Client: The target is a PAS domain S-box protein from Sulfurimonas, possibly just one domain of it.

Target sequence: MEHDNHFEFSANSSKDGIWSYDILKQEFNLSKEWKKRLGFAQDEKLGYFDYLGLIPDENRFDHHNAMHDVLENHSGELEYVHFTIQYPLITKSGEELEIEDIGNIFFNDDKKPVKIAGFHRDITNR

Starting nanobody sequence: DVQLVESGGGLVQPGGSLRLSCAASGDIRNINEMGWYRQAPGKQRELVATINYKGKTNYADSVKGRFTISRDNAKNTVYLQMNSLRPEDTAVYYCNAKVLIGPGLYEDYWGQGTLVTVSS

In silico complex, binder last:
Amino acid sequence: MEHDNHFEFSANSSKDGIWSYDILKQEFNLSKEWKKRLGFAQDEKLGYFDYLGLIPDENRFDHHNAMHDVLENHSGELEYVHFTIQYPLITKSGEELEIEDIGNIFFNDDKKPVKIAGFHRDITNR
Amino acid sequence: DVQLVESGGGLVQPGGSLRLSCAASGDIRNINEMGWYRQAPGKQRELVATINYKGKTNYADSVKGRFTISRDNAKNTVYLQMNSLRPEDTAVYYCNAKVLIGPGLYEDYWGQGTLVTVSS
């Protein structure tokens, strides 16, 4: 698999909440601008569960269950699978957002997931 | 990480009752579902009952109507009330938690088990 051919950068990528998760290292990365938008310090090392804390309790697992279903239903023929999910989010200041989360789950040669990468898009007023 | 501690096992006569407890600690906010499994000598571990984060329960057919799973969120504890016990309920009972460890990623955590013996 060629490096970066499954994750495209655009002129607007700094406005979107570009994120990634290294499954083996359990390392979550979120763009500095989006951390600030959500109410975190730009240089704060943010764990995935700090982000998860902004999702209302009744929705805490719903999108993860959707992502898990994508993982469980993939055929094993592709080096990645695409996902699109939507969920509510409440920023640290109390602002209510609707998030569209778009990305890919990447697999290694043993058909194990190793990386997730995507972006969060604020769709509150669409 | 999540740690699970079971208690409440023991020896009971057929028709008797026991209540198992499983206290969860650690990263408990990430527990999607908790449950009880059991393993009798020479058999595979089998599902007994589960309760998810919304309180939805599921039971094995062999225990429906006799066993009840419940949760005390304030204590992060799940209970299994076992009534009308039969010799075939004899097993080591294990507490399980299905824990979110990343985006769409779950891992099972297990307690050490508690022995239930139903015998005259």

Consultant: Every structure and outcome here is a computer prediction, with no lab measurement behind it.

Client: Numbering each chain sequentially, the first trial puts Met34Thr, Leu100Met and Ile101Ser into the binder. Met34 in CDR1 has no steady target contact. In CDR3, Leu100 rests against target Phe49, Phe61 and His64, and Ile101 grazes target Tyr21 and Phe49. Does this variant bind less well than the starting design?

Consultant: No, it is predicted to bind better, and becomes the baseline for further substitutions. Met100 keeps leucine's partners, and Thr34 still has none. The backbones of binder Ser101 and Leu105 gain hydrogen bonds to target Tyr21 and His64 respectively. CDR3 may be seated better, though no single substitution can take the credit.

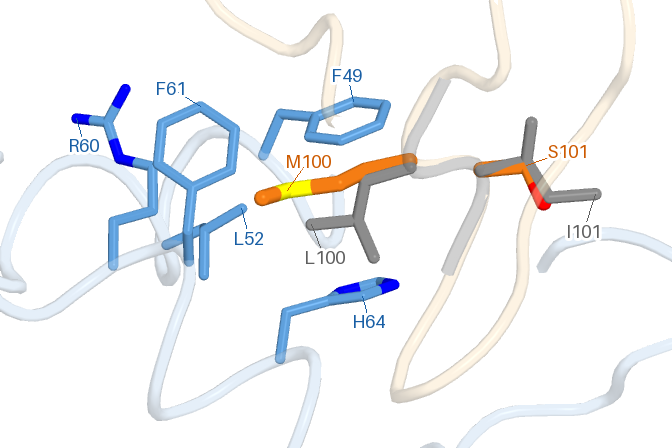
Leu100Met and Ile101Ser near target Phe49, Phe61 and His64, with old side chains gray, new ones orange and target residues blue. The close-ups each come from a single predicted structure, whose polar contacts are dashed; the discussion ignores those that don't recur across predictions.

Client: Binder Gly102 brushes target Tyr21, Tyr48 and His64, while Pro103 nestles against target Trp19, Tyr21, Tyr48 and Ile116. Is binding up, down or flat after Gly102Ala and Pro103Ile?

Consultant: Down, in the prediction. Ala102 skims target Phe49 and His64, and Ile103 trades target Trp19 for Ile23. Binder Asn30 and Met100 lose target Phe49, and binder Arg29 stops leaning on target Arg60. Proline's rigid ring may hold a loop shape that other contacts depend on.

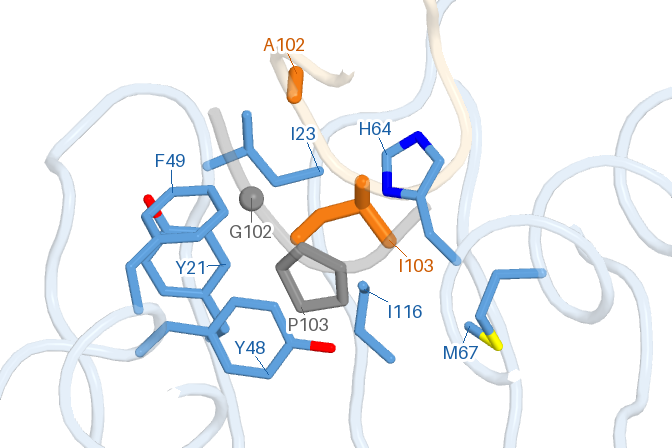
Gly102Ala and Pro103Ile with target Tyr21, Ile23, Tyr48 and Ile116.

Client: Binder Lys54 in CDR2 forms a salt bridge with target Asp62, and the Gly104 backbone hydrogen-bonds to target His68. Tighter or looser binding after Lys54Arg and Gly104Asp?

Consultant: Much looser, as modelled, with no reliable placement of the binder. Arginine preserves the positive charge, so I suspect the side chain added at 104.

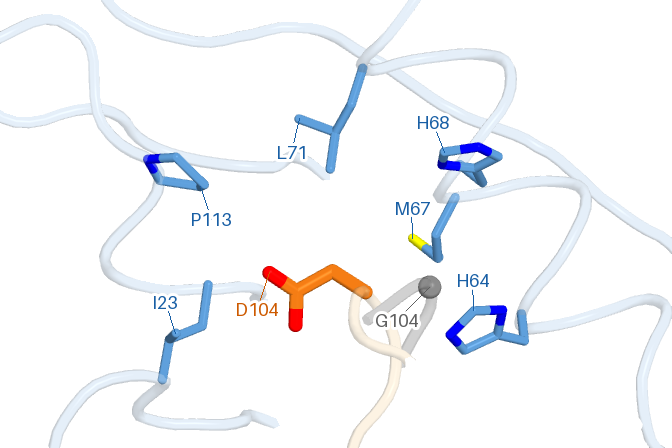
Gly104Asp with target His64, Met67, His68 and Leu71.

Client: Binder Tyr53 lies against target Phe61 and hydrogen-bonds to target Asp62, while Pro103 occupies its largely aromatic pocket. Does binding get worse or better with Tyr53Phe and Pro103Gly?

Consultant: Far worse, the prediction says. Phe53 keeps target Phe61 but loses the hydrogen bond, and Gly103 only grazes the pocket. Bonds from binder Asn32 to target Asn65 and from binder Ser101 to target Tyr21 also disappear. Glycine probably leaves the pocket underfilled and the loop too flexible.

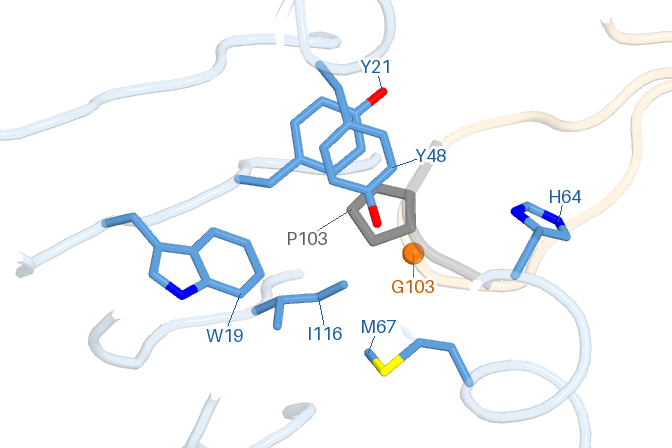
Pro103Gly with target Trp19, Tyr21, Tyr48 and Ile116.

Client: Next come Tyr53Glu and Ser101Gly, replacing the tyrosine on target Phe61 and Asp62 and the serine whose backbone bonds to target Tyr21. Does this variant bind less well than the baseline?

Consultant: No, it is predicted to bind about as well, and the baseline stays. Glu53 still meets target Phe61, and Gly101 brushes target Tyr48 and Phe49. The hydrogen bonds lost in the previous trial vanish here too, suggesting that removing proline was the costly change there.

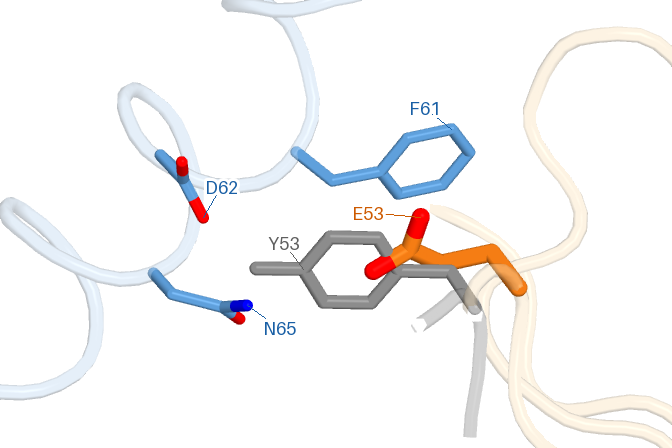
Tyr53Glu with target Phe61, Asp62 and Asn65.

Client: Binder Arg29 forms a salt bridge with target Asp57 but presses against the like-charged target Arg60. Gly102 only skims target Tyr21, Tyr48 and His64. Up, down or flat after Arg29Ser and Gly102Asp?

Consultant: Predicted binding is up, and both join the baseline. Asp102 hydrogen-bonds to target Tyr21 and Gln26 and sits against Tyr21 and Ile23, while Ser29 grazes target Phe61. Binder Leu105 shifts from target Ile23 to Pro113, and Ser101 loses its backbone bond. The gain could reflect the carboxylate's new partners, relief of charge repulsion, or both.

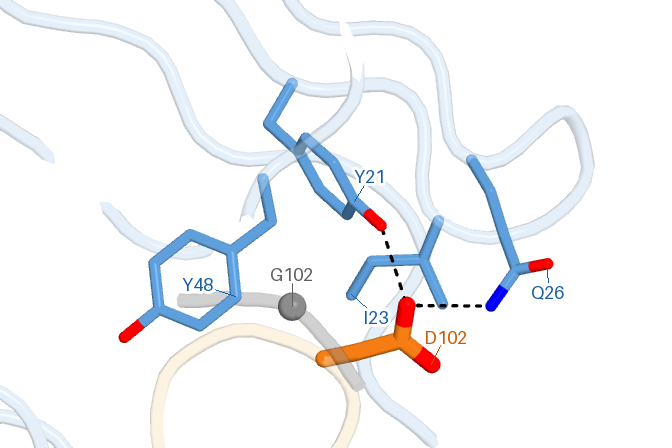
Gly102Asp with target Tyr21, Ile23, Gln26 and Tyr48.

Client: Binder Tyr53 now contacts target Phe61, Asp62 and Asn65, Asp102 bonds to target Tyr21 and Gln26, and Gly104 to target His68. Tighter or looser after Tyr53Trp, Asp102Glu and Gly104Asp?

Consultant: Far looser is the expectation, with no dependable arrangement to read contacts from. All three residues grow, so crowding is plausible, and Gly104Asp is again a suspect.

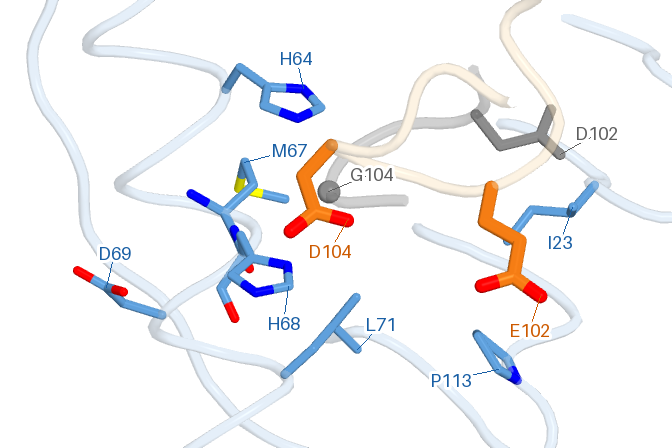
Asp102Glu and Gly104Asp with target Ile23, His64, His68 and Asp69.

Client: Binder Asn32 touches target Phe61 and hydrogen-bonds to target Asn65, and Pro103 fits against target Tyr21, Tyr48 and Ile116. Does binding get worse or better with Asn32Tyr and Pro103Ala?

Consultant: Much worse, by prediction, and the binder's position becomes uncertain. Alanine may be too small to replace proline, or tyrosine too bulky at 32.

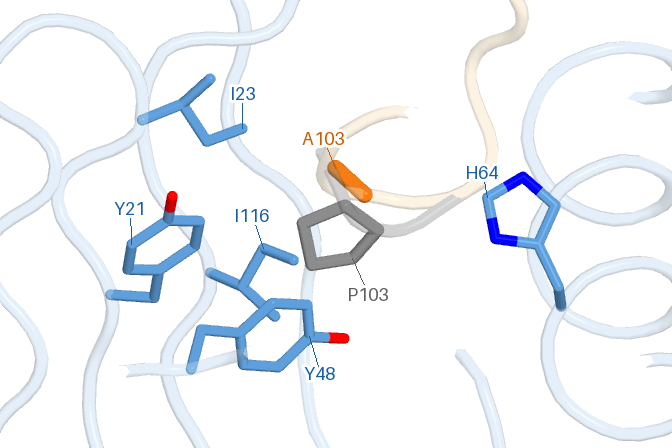
Pro103Ala with target Tyr21, Tyr48 and Ile116.

Client: Binder Asn30 rests on target Phe49, Ile31 grazes target Phe61, and Ser101 brushes target Tyr48, Phe49 and His64. Does the Asn30Val, Ile31Thr and Ser101Tyr variant bind less well than the baseline?

Consultant: Yes, far less well in the prediction, which yields no trustworthy complex. Tyrosine might not fit at 101, but the CDR1 substitutions could equally be responsible.

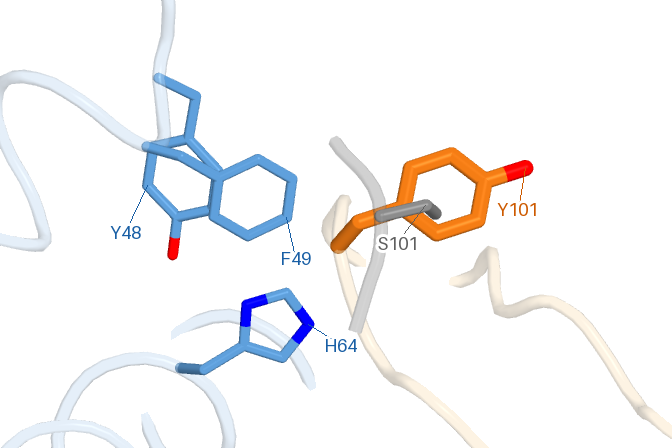
Ser101Tyr overlaid on the baseline's pose, with target Tyr48, Phe49 and His64.

Client: Binder Ser29 scarcely reaches target Phe61, Asp102 bonds to target Tyr21 and Gln26, and Pro103 fills its pocket. Up, down or flat after Ser29Val, Asp102His and Pro103Asp?

Consultant: Computed binding is sharply down, without a credible docking position. A charge in proline's largely nonpolar pocket is probably costly, and histidine may not reproduce aspartate's bonds.

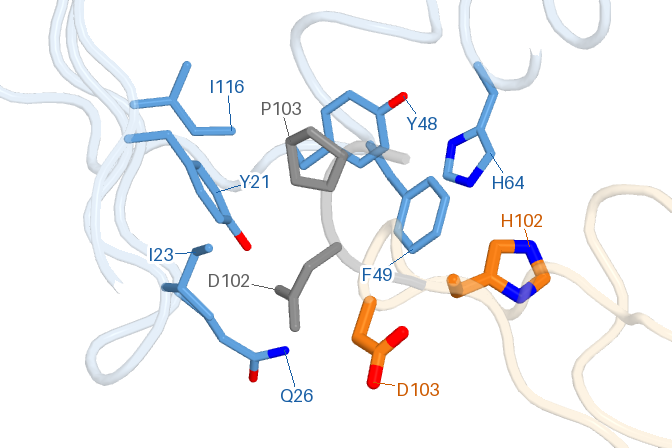
Asp102His and Pro103Asp overlaid on the baseline's pose, with target Tyr21, Gln26, Tyr48 and Ile116.

Client: Binder Lys54 pairs with target Asp62, and Gly104 with target His68. Tyr106 lies against target His64 and His68 and hydrogen-bonds to target Asn65. Tighter or looser after Lys54Gly, Gly104Asn and Tyr106Asn?

Consultant: Much looser, as predicted, and the new contacts are unclear. A salt bridge partner and an aromatic ring go while 104 gains a side chain, and any of these could contribute.

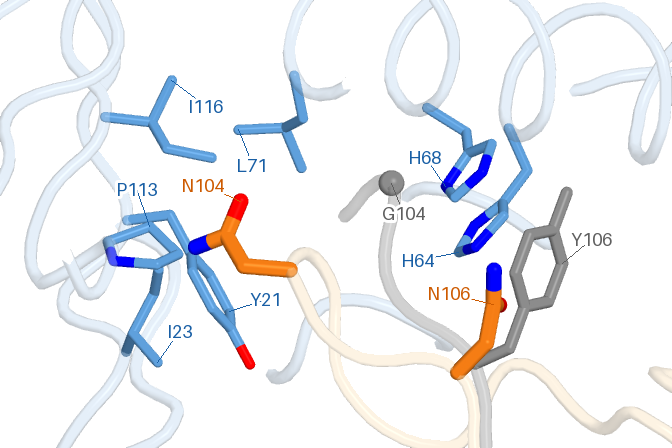
Gly104Asn and Tyr106Asn overlaid on the baseline's pose, with target His64, His68 and Leu71.

Client: Take binder Ser29 near target Phe61, Asp102 on target Tyr21 and Gln26, and Tyr106 on target His64, Asn65 and His68. Does binding get worse or better with Ser29Arg, Asp102Ala and Tyr106Ser?

Consultant: Worse, according to the prediction. Arg29 again approaches target Arg60, Ala102 touches target Tyr21 without hydrogen bonds, and Ser106 bonds to target His64. Binder Asn30 gains a bond to target Arg60, while Leu105 loses its bond to target His64. Losing aspartate's bonds and restoring the repulsion are plausible causes.

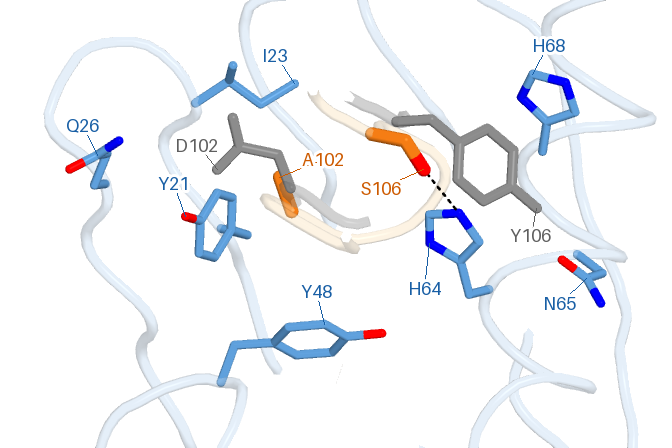
Asp102Ala and Tyr106Ser with target Tyr21, Gln26, His64 and His68.

Client: Binder Ser29 skims target Phe61, Met100 lies among target Phe49, Phe61 and His64, and Gly104 bonds to target His68. Does the Ser29Met, Met100Phe and Gly104Phe variant bind less well than the baseline?

Consultant: Yes, it is expected to bind far less well, with no convincing bound structure. A rigid ring at either 100 or 104 may push CDR3 off the target helix.

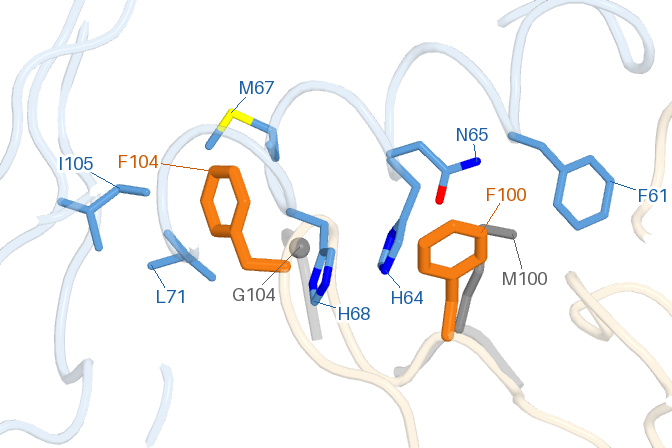
Met100Phe and Gly104Phe overlaid on the baseline's pose, with target Phe61, His64 and His68.

Client: Binder Lys54 has its salt bridge to target Asp62, and Tyr106 contacts target His64, Asn65 and His68. Up, down or flat after Lys54Arg and Tyr106Asp?

Consultant: Modelled binding is up, and both enter the baseline. Arg54 keeps the salt bridge, Asp106 exchanges tyrosine's contacts for a hydrogen bond to target His64, and binder Leu105 regains target Ile23. A short polar residue may let the loop settle better, though arginine could also help. This strengthens the suspicion against Gly104Asp, the earlier companion of Lys54Arg.

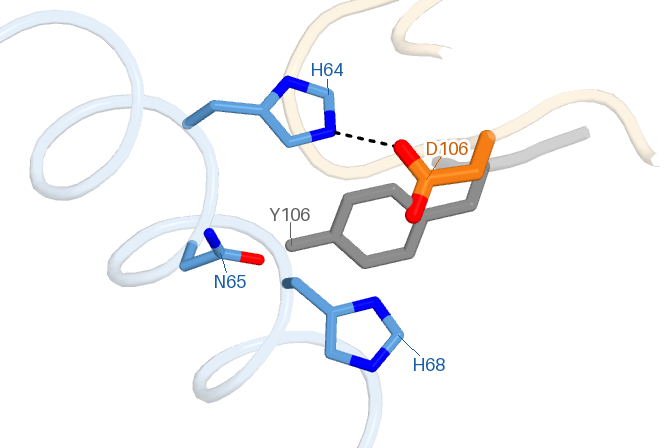
Tyr106Asp with target His64, Asn65 and His68.

Client: Binder Ile31 grazes target Phe61. Leu105 tucks against target Ile23, Leu71 and Pro113, its backbone bonded to target His64. Tighter or looser after Ile31Arg and Leu105Tyr?

Consultant: Far looser in the prediction, with the binding geometry unresolved. Tyrosine may be too large for leucine's nonpolar patch, or arginine may disturb CDR1.

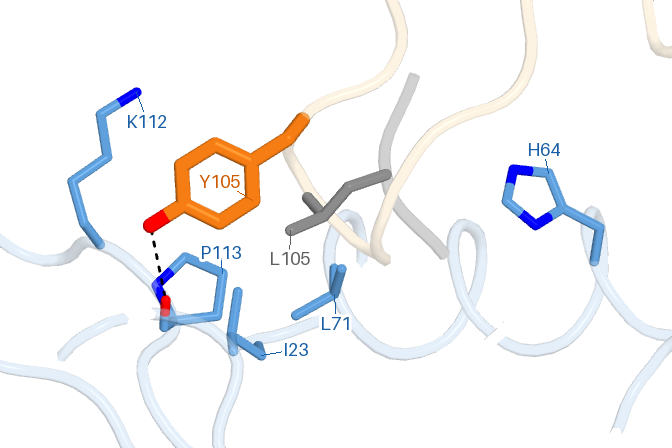
Leu105Tyr with target Ile23, Leu71 and Pro113.

Client: Binder Arg54 pairs with target Asp62, and the Gly104 backbone now bonds to target His64 and His68. Does binding get worse or better with Arg54Phe and Gly104Phe?

Consultant: Much worse is the prediction, and the binder cannot be placed reliably. Phenylalanine cannot form the salt bridge at 54 and probably crowds the target helix at 104.

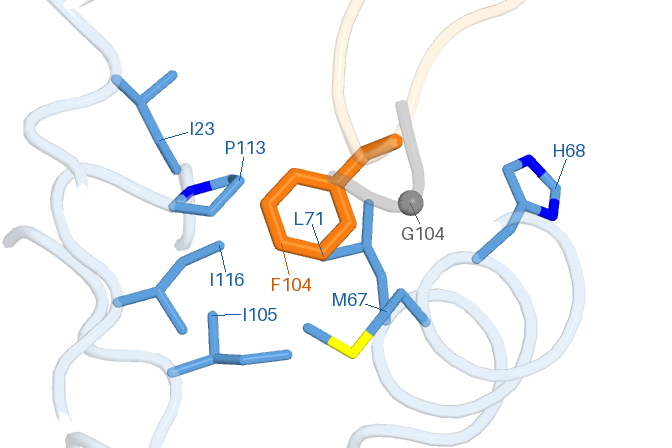
Gly104Phe with target Met67, His68 and Leu71.

Client: Which design is best overall?

Consultant: The one carrying Arg29Ser, Met34Thr, Lys54Arg, Leu100Met, Ile101Ser, Gly102Asp and Tyr106Asp. It is predicted to bind far better than the start, with a confidently modelled interface.

Final sequence: DVQLVESGGGLVQPGGSLRLSCAASGDISNINETGWYRQAPGKQRELVATINYRGKTNYADSVKGRFTISRDNAKNTVYLQMNSLRPEDTAVYYCNAKVMSDPGLDEDYWGQGTLVTVSS

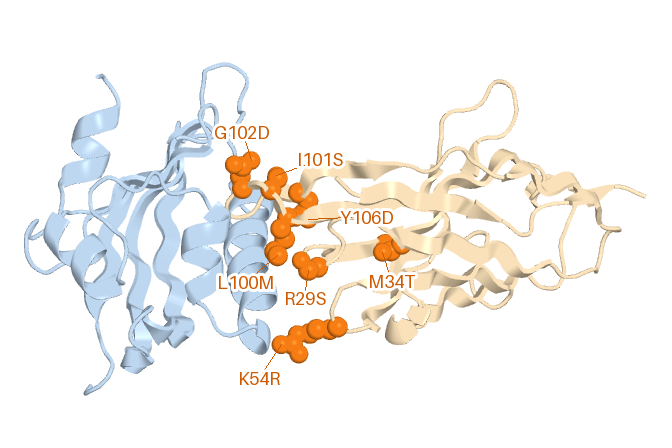
The final complex, with the target pale blue, the binder pale orange and side chains that differ from the start as orange spheres.

Client: What does this target want from a binder?

Consultant: The predictions favor a closely fitted CDR3. That means flexible, nonpolar Met100 against target Phe49, Leu52, Phe61 and His64, and Asp102 accepting hydrogen bonds from target Tyr21 and Gln26. Pro103 fills the pocket of target Tyr21, Tyr48 and Ile116, and Gly104 brings its backbone to target His64 and His68. Aliphatic Leu105 covers target Ile23, Leu71 and Pro113, and short, polar Asp106 bonds to target His64.

In the other loops, they favor a positive residue at 54 facing target Asp62, with binder Asn32 and Tyr53 on target Phe61 and Asn30 on target Phe49. The Tyr53 hydroxyl appears dispensable.

They argue against replacing binder Pro103 or Gly104 and, more tentatively, against aromatic rings at 100, 101 or 105 or a positive charge at 29. Every trial combines substitutions, so each of these preferences remains an inference.